The target is a bacterial YCII-related domain-containing protein.

Target sequence: MQFLIIAHDGTDEGALERRMAVREPHIIGARAMKAAGTMIVGGAILDDDGRMIGSSCIVEMPDRAAVDAWLASDPYVTAGVWREIEVRPFRCAQLD

Starting antibody Fv, each chain numbered sequentially: VH: EVQLVQSGAEVKKPGSSVKVSCKASGYTFNSYAISWVRQAPGQGLEWMGVIIPINGNTNYAQKFQGRVTITADESTSTAYMELSSLRSEDTAVYYCARDQVLYPQAIHYWGQGTLVTVSS VL: NFMLTQPHSVSESPGKTVTISCTRSSGKISVGFVQWYQQRPGSAPTTVIYEHDKRPSGVPDRFSGSIDSSSNSASLTISGLKTEDEADYYCQSLDAKTMHLVFGGGTKLTVL

Backbone model:
Amino acid sequence: MQFLIIAHDGTDEGALERRMAVREPHIIGARAMKAAGTMIVGGAILDDDGRMIGSSCIVEMPDRAAVDAWLASDPYVTAGVWREIEVRPFRCAQLD
Amino acid sequence: EVQLVQSGAEVKKPGSSVKVSCKASGYTFNSYAISWVRQAPGQGLEWMGVIIPINGNTNYAQKFQGRVTITADESTSTAYMELSSLRSEDTAVYYCARDQVLYPQAIHYWGQGTLVTVSS
Amino acid sequence: NFMLTQPHSVSESPGKTVTISCTRSSGKISVGFVQWYQQRPGSAPTTVIYEHDKRPSGVPDRFSGSIDSSSNSASLTISGLKTEDEADYYCQSLDAKTMHLVFGGGTKLTVL
């Protein structure tokens, strides 16, 4: 089953630097998920000046509990980068 | 109402182990991590480690690595902290603790504390 | 982990304002959210400030928190001091490199 993730960073003065502090381990995890077929696509949400202010991704997982278990391990959650997270069931269009 | 209720005081001998329980109520147990913090008499607060019940992941302060084991039992909504190879300097009040967010940045809820006394 | 340094003790008269500092040794104070805990003798701590400057429900607005990037520190400010504010106060922040919670050494507030 696929899930759409929309996550927003904090709006405090330290938000971007907090993101950058743990971005490397976050990307390592995302690459492992991509290789395992659980990360379909992901990227940063940008403001009009190109600064990172959030994230969005589509994941393939058995159920919502699996999504919650993954989120609980992700550095952007554990370091407090993502302050608000929306999770929706999702269906990717087949555009082959 | 979120509540964290801990097991009673214990007296232990050096070299033994202690296991303190923390029963949670008033929320979905798997949705939040449980941290353990201790305080020796007349001393400050010292973070020991955390468990994330939804995935079972733990993280321990380096000082306690190899001596502490933190576990969780969803069926009873109870977290446990076990400290082995006890020494007299492990005499302390042990607290379980929870944040308002999934992984703790803070502590919003404190258990009442459990006194562990290590003496011969 | 970085260290958080607090003054060992502070004192002030009822009705006055006190500020307790918390200085971070390495990395920026703004990267990890700062919390403040109050602990009265014989009691578990309670949270008076979280996320730098937010108060939990039930905490009086005379308790306030702030951070200062130039001094790399956080501050707990208590205005209109009352005798019941006499307690130990601890700052705390997350170390994003280790995912460990780090506590300051504590400050004993005496209200004279």
């Amino acid at each position: 089953m696929q899930f759409l993730i929309i996550a927003h960073d904090g709006t405090d003065e330290g938000a971007l630097e907090r993101r950058m502090a743990v971005r490397e381990p976050h990307i390592i995890g995302a690459r492992a998920m991509k290789a395992a077929g659980t990360m379909i696509v992901g990227g940063a949400i940008l403001d009009d000046d190109g600064r990172m202010i959030g994230s969005s991704c589509i994941v393939e997982m058995p159920d919502r509990a699996a999504v919650d278990a993954w989120l609980a391990s992700d550095p952007y959650v554990t370091a407090g980068v993502w302050r608000e997270i929306e999770v929706r069931p999702f269906r990717c269009a087949q555009l082959d | 109402e979120v509540q964290l209720v801990q097991s009673g005081a214990e007296v232990k001998k050096p070299g033994s182990s202690v296991k303190v329980s923390c029963k949670a109520s008033g929320y979905t147990f798997n949705s939040y991590a449980i941290s353990w913090v201790r305080q020796a008499p007349g001393q400050g607060l010292e973070w020991m480690g955390v468990i994330i019940p939804i995935n079972g992941n733990t993280n321990y302060a380096q000082k306690f690595q190899g001596r502490v084991t933190i576990t969780a039992d969803e069926s009873t909504s109870t977290a446990y902290m076990e400290l082995s190879s006890l020494r007299s300097e492990d005499t302390a009040v042990y607290y379980c603790a929870r944040d308002q967010v999934l992984y703790p940045q803070a502590i919003h809820y404190w258990g009442q504390g459990t006194l562990v006394t290590v003496s011969s | 982990n970085f260290m958080l340094t607090q003054p060992h003790s502070v004192s002030e008269s009822p009705g006055k304002t006190v500020t307790i500092s918390c200085t971070r040794s390495s990395g920026k104070i703004s990267v990890g959210f700062v919390q403040w805990y109050q602990q009265r003798p014989g009691s578990a701590p309670t949270t008076v400030i979280y996320e730098h400057d937010k108060r939990p429900s039930g905490v009086p607005d005379r308790f306030s928190g702030s951070i200062d990037s130039s001094s790399n520190s956080a501050s707990l400010t208590i205005s209109g001091l009352k005798t019941e504010d006499e307690a130990d106060y601890y700052c705390q922040s997350l170390d994003a490199k280790t995912m460990h919670l780090v506590f300051g050494g504590g400050t004993k507030l005496t209200v004279l």

Every structure here is predicted, and every verdict on binding comes from scoring a modelled interface rather than from measurement.

Heavy Asp99 has no steady target contact, heavy Leu102 rests on target Ala72, and light Met99 lies against target Pro75, Thr78 and Ala79. What does heavy p.Asp99Ala/heavy p.Leu102Gly/light p.Met99Phe do?

Result: The modelled interface improves, and this mutant becomes the parent. Light Phe99 covers target Val22, Pro75 and Ala79, heavy Gly102 grazes target Val77, and heavy Asn55 and Asn57 gain hydrogen bonds to target Ser73. The ring probably suits its nonpolar patch, though no mutation is tested alone.

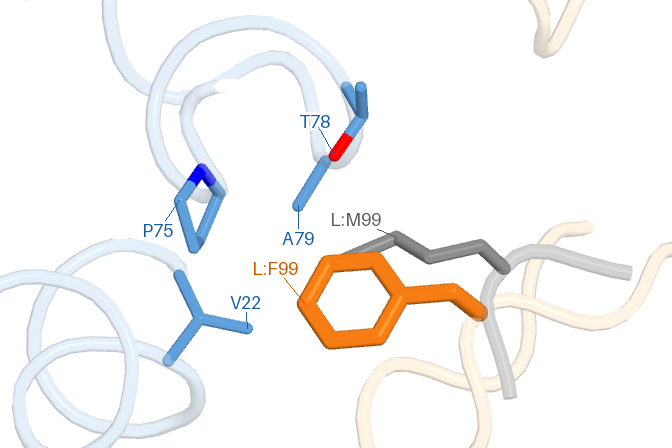
Light p.Met99Phe, with the old side chain gray, the new one orange, and target Val22, Pro75, Thr78 and Ala79 blue. Dashes in these pictures mark polar contacts in a single prediction; the description keeps to bonds found in a majority of the models.

Heavy Asn55 hydrogen-bonds to target Ser73 and the Ala69 backbone, heavy Tyr103 leans on target Arg83, and light Phe99 covers its patch. How does heavy p.Asn55Thr/heavy p.Tyr103Arg/light p.Phe99Met fare?

Result: It is inferior by the score. Heavy Thr55 makes neither bond, and light Met99 misses target Val22 and Pro75. Heavy Arg103 bonds to the backbone of target Arg83, but their positive charges may repel.

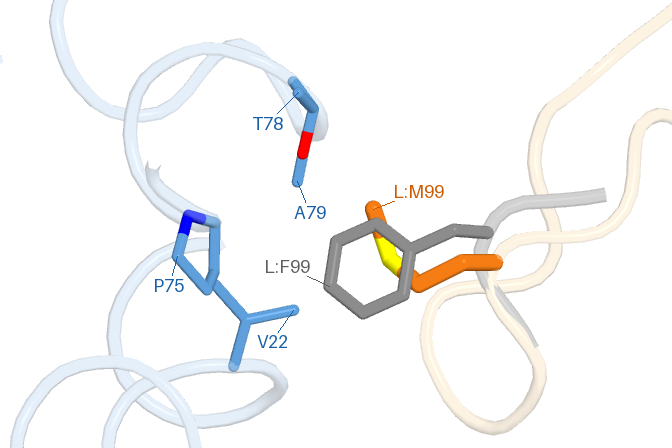
Light p.Phe99Met beside target Val22, Pro75, Thr78 and Ala79.

Heavy Gly102 grazes target Val77, heavy Gln105 target Thr78 to Gly80, and light Ala96 target Ala21 and Val22. What follows from heavy p.Gly102Arg/heavy p.Gln105Leu/light p.Ala96Pro?

Result: The modelled interface deteriorates sharply. Heavy Arg102 reaches target Val77 and Ile85, but heavy Leu105 and light Pro96 offer little contact. Both bonds to target Ser73 vanish, as does light Leu94's packing. These changes do not clearly explain so large a fall.

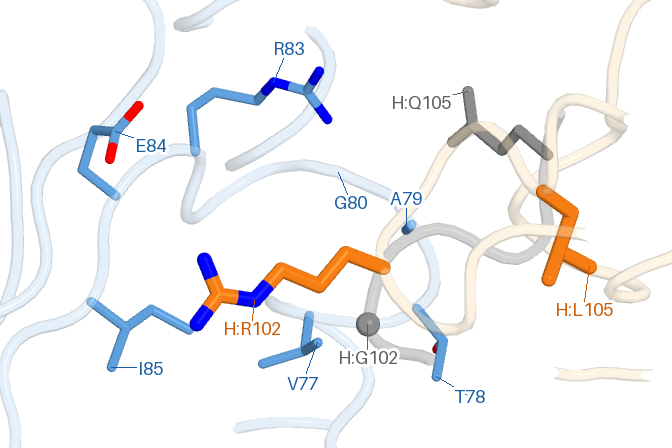
Heavy p.Gly102Arg/p.Gln105Leu near target Val77 to Gly80 and Arg83 to Ile85.

Heavy Ile54 sits against target Asp68 and Ala69, light Val31 against target Glu17 and Arg18, and light Phe99 against target Val22, Pro75 and Ala79. What about heavy p.Ile54Asn/light p.Val31Thr/light p.Phe99Met?

Result: This mutant is far inferior by the score and cannot be placed reliably on the target. Making two packing residues polar while removing the ring may weaken three contact sites at once.

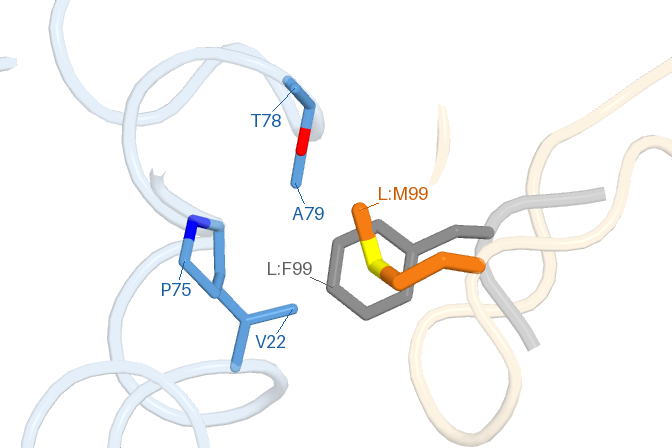
Light p.Phe99Met with target Val22, Pro75, Thr78 and Ala79.

Light Phe33 lies against target Asp12, Arg18 and Arg83, heavy Gln105 skims target Thr78 to Gly80, and light Phe99 holds its patch. How does heavy p.Gln105Met/light p.Phe33Ile/light p.Phe99Leu compare?

Result: The modelled interface deteriorates greatly. Light Ile33 keeps only target Arg18, light Leu99 meets just target Thr78 and Ala79, and heavy Met105 brushes target Thr78. Aliphatic side chains apparently cannot span what the rings cover.

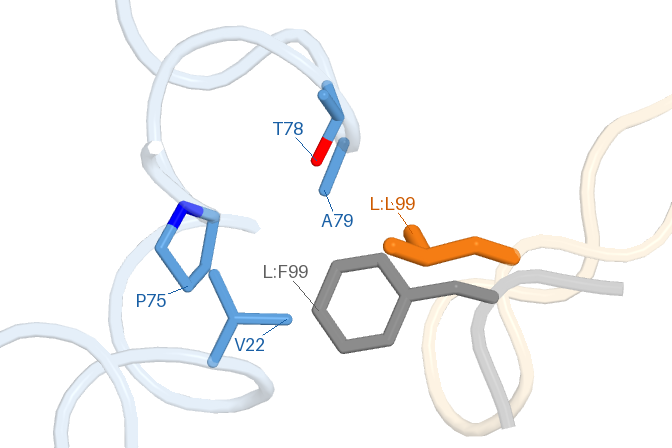
Light p.Phe99Leu beside target Val22, Pro75, Thr78 and Ala79.

Heavy Asn57 hydrogen-bonds to target Ser73, and light Leu94 rests on target Ala79. What is the effect of heavy p.Asn57Val/light p.Leu94Lys?

Result: By the score, it is far inferior. Light Lys94 bonds to the backbone of target Thr78, but both bonds to target Ser73 go and light Phe99 leaves target Val22. A charge may be poorly accommodated beside this nonpolar patch.

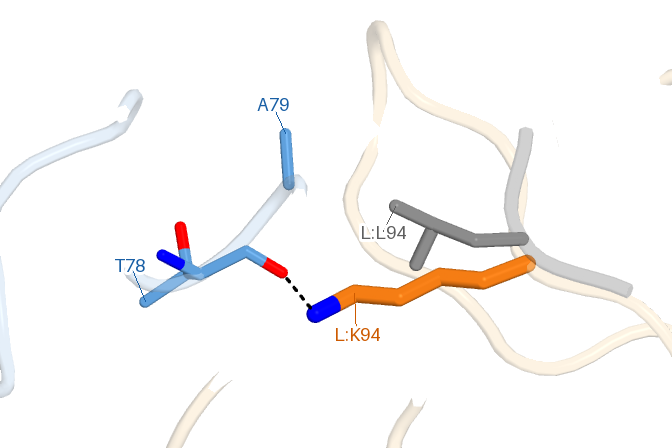
Light p.Leu94Lys beside target Thr78 and Ala79.

Heavy Gln105 only skims target Thr78 to Gly80, and heavy Ala106 has no steady partner. What does heavy p.Gln105Gly/p.Ala106Asp bring?

Result: The mutant is superior by the score and becomes the parent. Heavy Asp106 forms a salt bridge with target Arg83, and the backbones of heavy Gly102 and Tyr103 bond to target Arg83 and Val77, respectively. The bonds to target Ser73 disappear, so they seem dispensable. Glycine may let the loop settle while aspartate supplies a complementary charge.

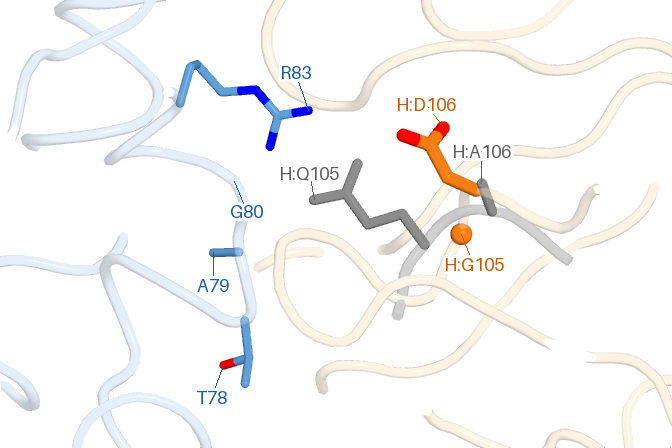
Heavy p.Gln105Gly/p.Ala106Asp with target Thr78, Ala79, Gly80 and Arg83.

Heavy Ile52 brushes target Ala72 and Thr78, while light Phe33 spans target Asp12, Arg18 and Arg83. How does heavy p.Ile52Val/light p.Phe33Asn turn out?

Result: The modelled interface deteriorates steeply, and the antibody docks differently. Light Asn33 has no steady contact, and heavy Val52 grazes target Ala36 and Thr38. Losing the ring plausibly removes an anchor.

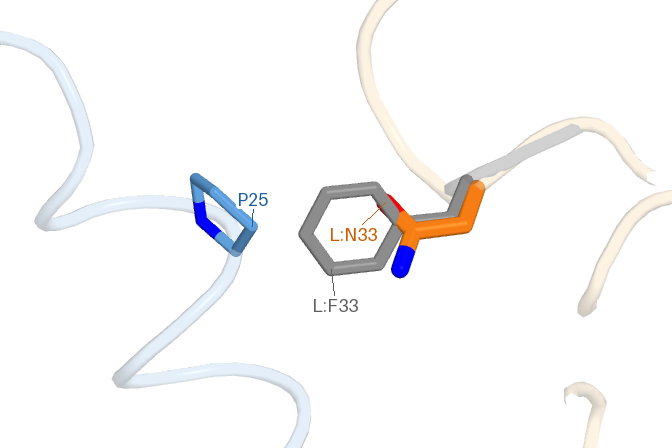
Light p.Phe33Asn near target Pro25, with the parent laid onto the mutant's pose.

Heavy Asn55 bonds to the backbone of target Ala69, and heavy Pro104 rests on target Thr78. Where does heavy p.Asn55Ser/p.Pro104Tyr stand?

Result: It is inferior to the parent by the score. Heavy Tyr104 still meets target Thr78, but heavy Ser55 merely brushes target Ser73. The heavy CDR-H3 loop also loses its backbone bonds to target Val77 and Arg83, perhaps shifting to fit the bulky tyrosine.

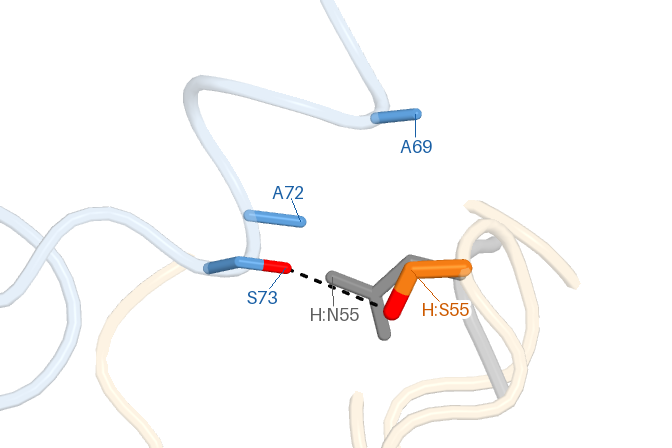
Heavy p.Asn55Ser beside target Ala69, Ala72 and Ser73.

Light Val31 contacts target Glu17 and Arg18, light Phe33 spans target Asp12, Arg18 and Arg83, and light Ala96 skims target Ala21 and Val22. What happens with light p.Val31Asn/p.Phe33Glu/p.Ala96Met?

Result: The mutant is far inferior by the score, with no trustworthy placement from which to read contacts. Although this target surface is charged, it may need nonpolar packing along the stems of its side chains.

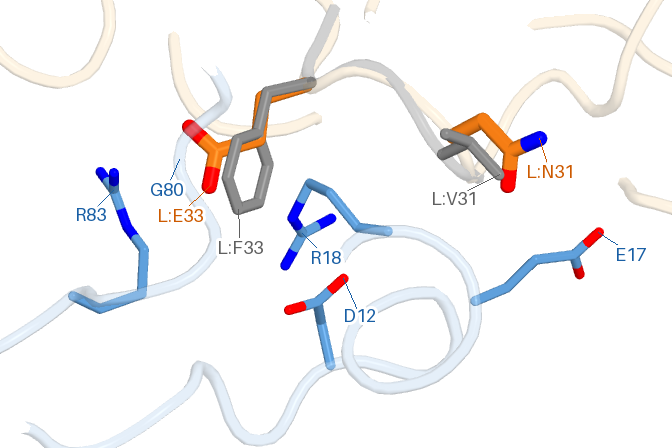
Light p.Val31Asn/p.Phe33Glu laid onto the parent's pose, near target Asp12, Glu17, Arg18 and Arg83.

Heavy Asn55 bonds to target Ala69, while heavy Val101 and Pro104 rest on target Ala72 and Thr78, respectively. How does heavy p.Asn55Ser/p.Val101Lys/p.Pro104Tyr fare?

Result: The modelled interface deteriorates. Heavy Ser55 bonds to target Ser73 and heavy Tyr104 keeps target Thr78, but heavy Lys101 finds no steady partner. CDR-H3 loses its backbone bonds to target Val77 and Arg83 and its salt bridge, which together probably outweigh the gains.

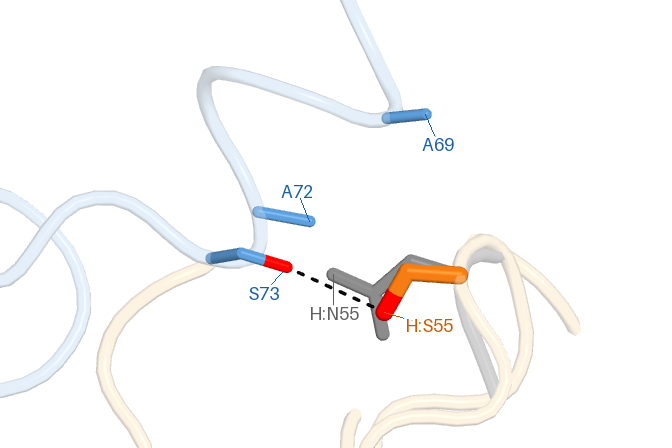
Heavy p.Asn55Ser with target Ala69, Ala72 and Ser73.

Light Phe33 covers target Asp12, Arg18 and Arg83, and light Leu94 now just grazes target Thr78. What comes of light p.Phe33Asp/p.Leu94His?

Result: By the score, this mutant is greatly inferior. Light Asp33 forms a salt bridge with target Arg83 but sits near the like-charged target Asp12, and light His94 only brushes target Ala79. An ion pair seems a poor substitute for the ring's broad packing.

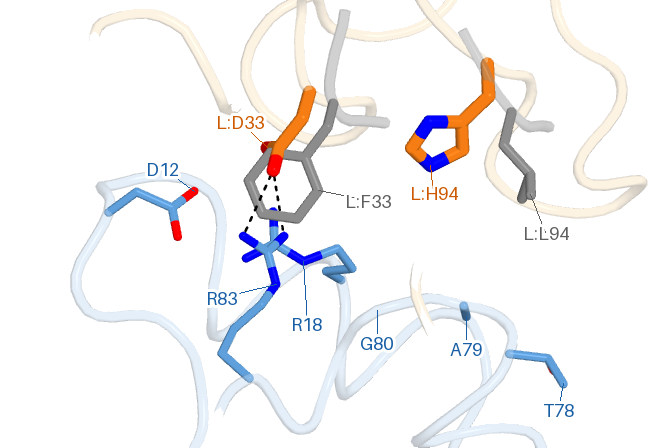
Light p.Phe33Asp/p.Leu94His with target Asp12, Arg18, Thr78, Ala79 and Arg83.

The backbone of heavy Gly102 bonds to target Arg83, and heavy Pro104 lies on target Thr78. What does heavy p.Gly102Gln/p.Pro104Ser do?

Result: The modelled interface holds about level, and the parent stays. Heavy Gln102 lies against target Val77 and Arg83 and bonds to the backbone of target Trp82 and Arg83. Heavy Ser104 pairs backbone to backbone with target Thr78. These gains may offset the loss of heavy Asp106's salt bridge.

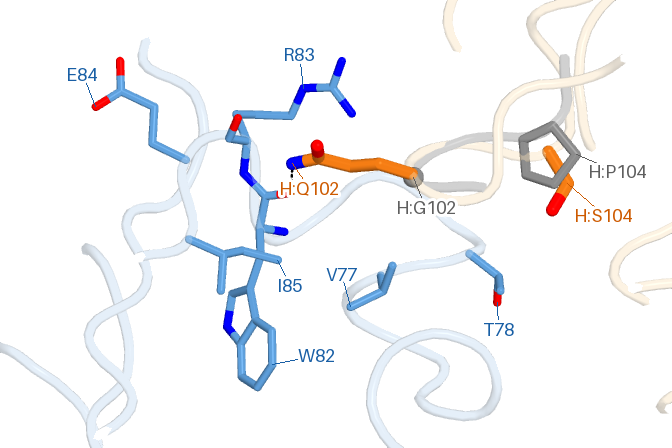
Heavy p.Gly102Gln/p.Pro104Ser near target Val77, Thr78, Trp82 and Arg83.

Heavy Pro104 rests on target Thr78, and light Lys28 forms a salt bridge with target Glu17. How does heavy p.Pro104Asn/light p.Lys28Arg compare?

Result: It proves inferior by the score. Light Arg28 preserves the lysine's contacts, whereas heavy Asn104 has no steady contact, and CDR-H3 loses its bond to target Val77 and its salt bridge. The heavy mutation is therefore the likelier cause, though it is not isolated.

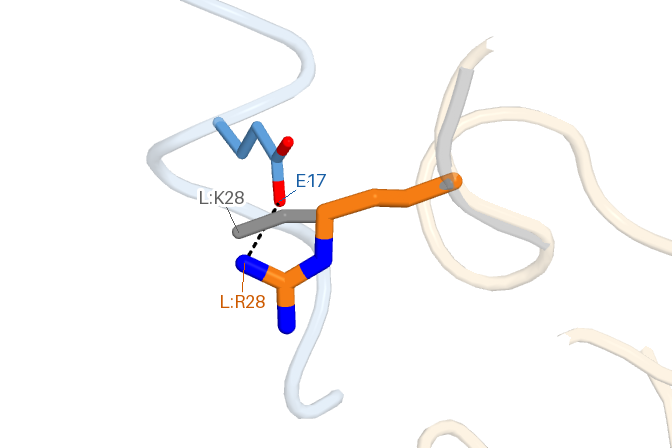
Light p.Lys28Arg beside target Glu17.

Heavy Asn55 bonds to the backbone of target Ala69, and light Glu51 pairs with target Arg83. What follows from heavy p.Asn55Tyr/light p.Glu51Tyr?

Result: The modelled interface deteriorates severely, and no dependable arrangement of the complex emerges. Bulky rings presumably cannot reproduce the compact hydrogen bond and the charge pair.

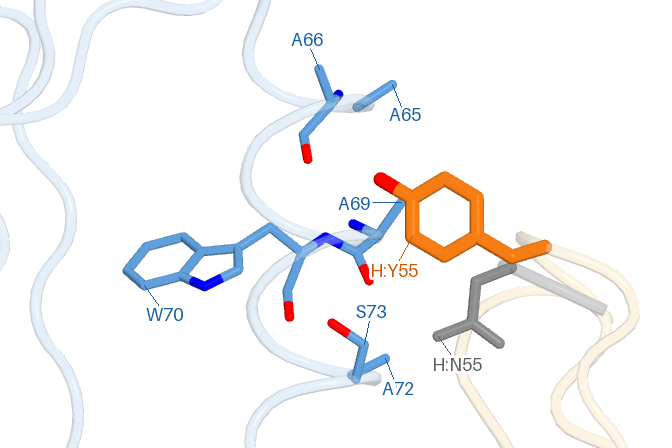
Heavy p.Asn55Tyr laid onto the parent's pose, near target Ala69, Trp70, Ala72 and Ser73.

Light Gly32 has no steady contact, and light Ala96 skims target Ala21 and Val22. What is the effect of light p.Gly32Phe/p.Ala96Gly?

Result: The modelled interface improves, making this mutant the parent. Light Phe32 settles against target Arg18 and Ala21, light Gly96 grazes target Val22, and light Leu94 regains target Ala79. The added packing seems to outweigh two lost backbone bonds, from heavy Tyr103 to target Val77 and from light Ser30 to target Arg18.

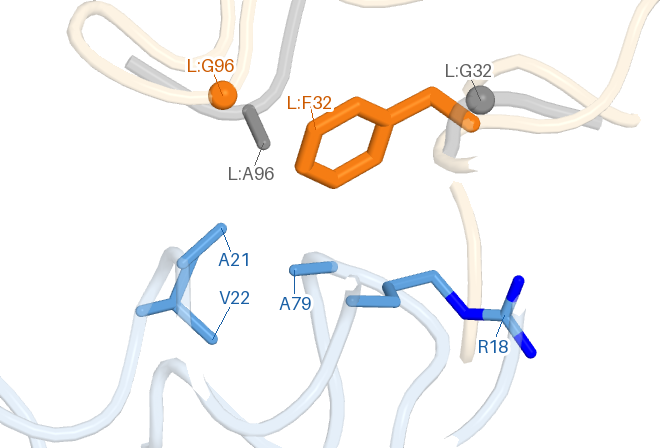
Light p.Gly32Phe/p.Ala96Gly with target Arg18, Ala21, Val22 and Ala79.

Heavy Ile54 lies against target Asp68 and Ala69, and heavy Asn55 touches target Ala69 and bonds to its backbone. How does heavy p.Ile54Met/p.Asn55Lys turn out?

Result: The mutant is inferior by the score. Heavy Met54 keeps the same partners, while heavy Lys55 touches target Ala69 and Ser73 but bonds only to Ser73. That bond apparently does not replace the one to the backbone.

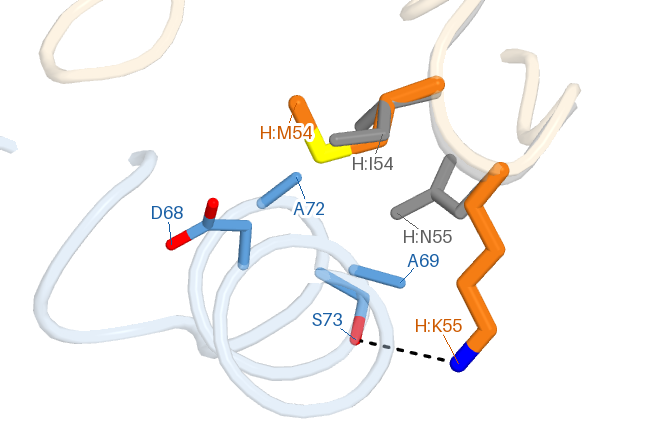
Heavy p.Ile54Met/p.Asn55Lys beside target Asp68, Ala69, Ala72 and Ser73.

The best design carries heavy p.Asp99Ala/p.Leu102Gly/p.Gln105Gly/p.Ala106Asp and light p.Gly32Phe/p.Ala96Gly/p.Met99Phe. It is far superior to the start by the score, and its interface is predicted with confidence.

Final sequence: VH: EVQLVQSGAEVKKPGSSVKVSCKASGYTFNSYAISWVRQAPGQGLEWMGVIIPINGNTNYAQKFQGRVTITADESTSTAYMELSSLRSEDTAVYYCARAQVGYPGDIHYWGQGTLVTVSS VL: NFMLTQPHSVSESPGKTVTISCTRSSGKISVFFVQWYQQRPGSAPTTVIYEHDKRPSGVPDRFSGSIDSSSNSASLTISGLKTEDEADYYCQSLDGKTFHLVFGGGTKLTVL

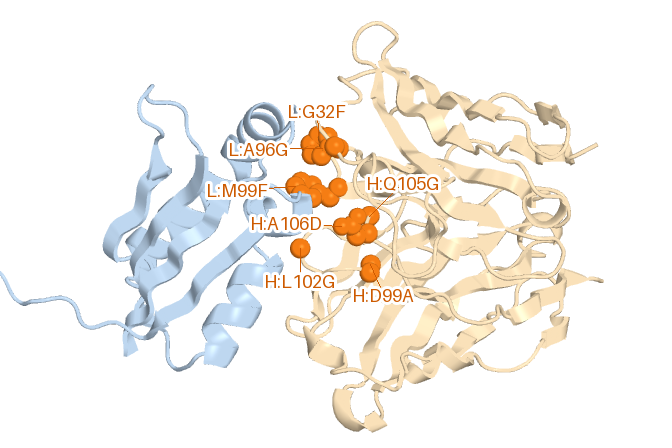
The whole final complex, with the target pale blue, the antibody pale orange, and side chains that differ from the start as orange spheres.

The predictions favor three aromatic side chains on the light chain: Phe33 across target Asp12, Arg18 and Arg83, Phe32 against target Arg18 and Ala21, and Phe99 over target Val22, Pro75, Thr78 and Ala79. Nonpolar light Val31, light Leu94 and heavy Ile54 extend that packing. Complementary charges are also favored, with light Glu51 and heavy Asp106 at target Arg83 and light Lys28 at target Glu17. Heavy Asn55 supplies a short amide for the backbone of target Ala69. Glycines at heavy 102 and 105 appear to suit CDR-H3, although heavy Gln102 is tolerated alongside Ser104.

The models argue against removing the ring at light 33 or 99, replacing heavy Asn55, making light 31 or 94 polar, and adding positive charge at heavy 101 to 103. Because every mutant combines several mutations, each of these preferences remains an inference.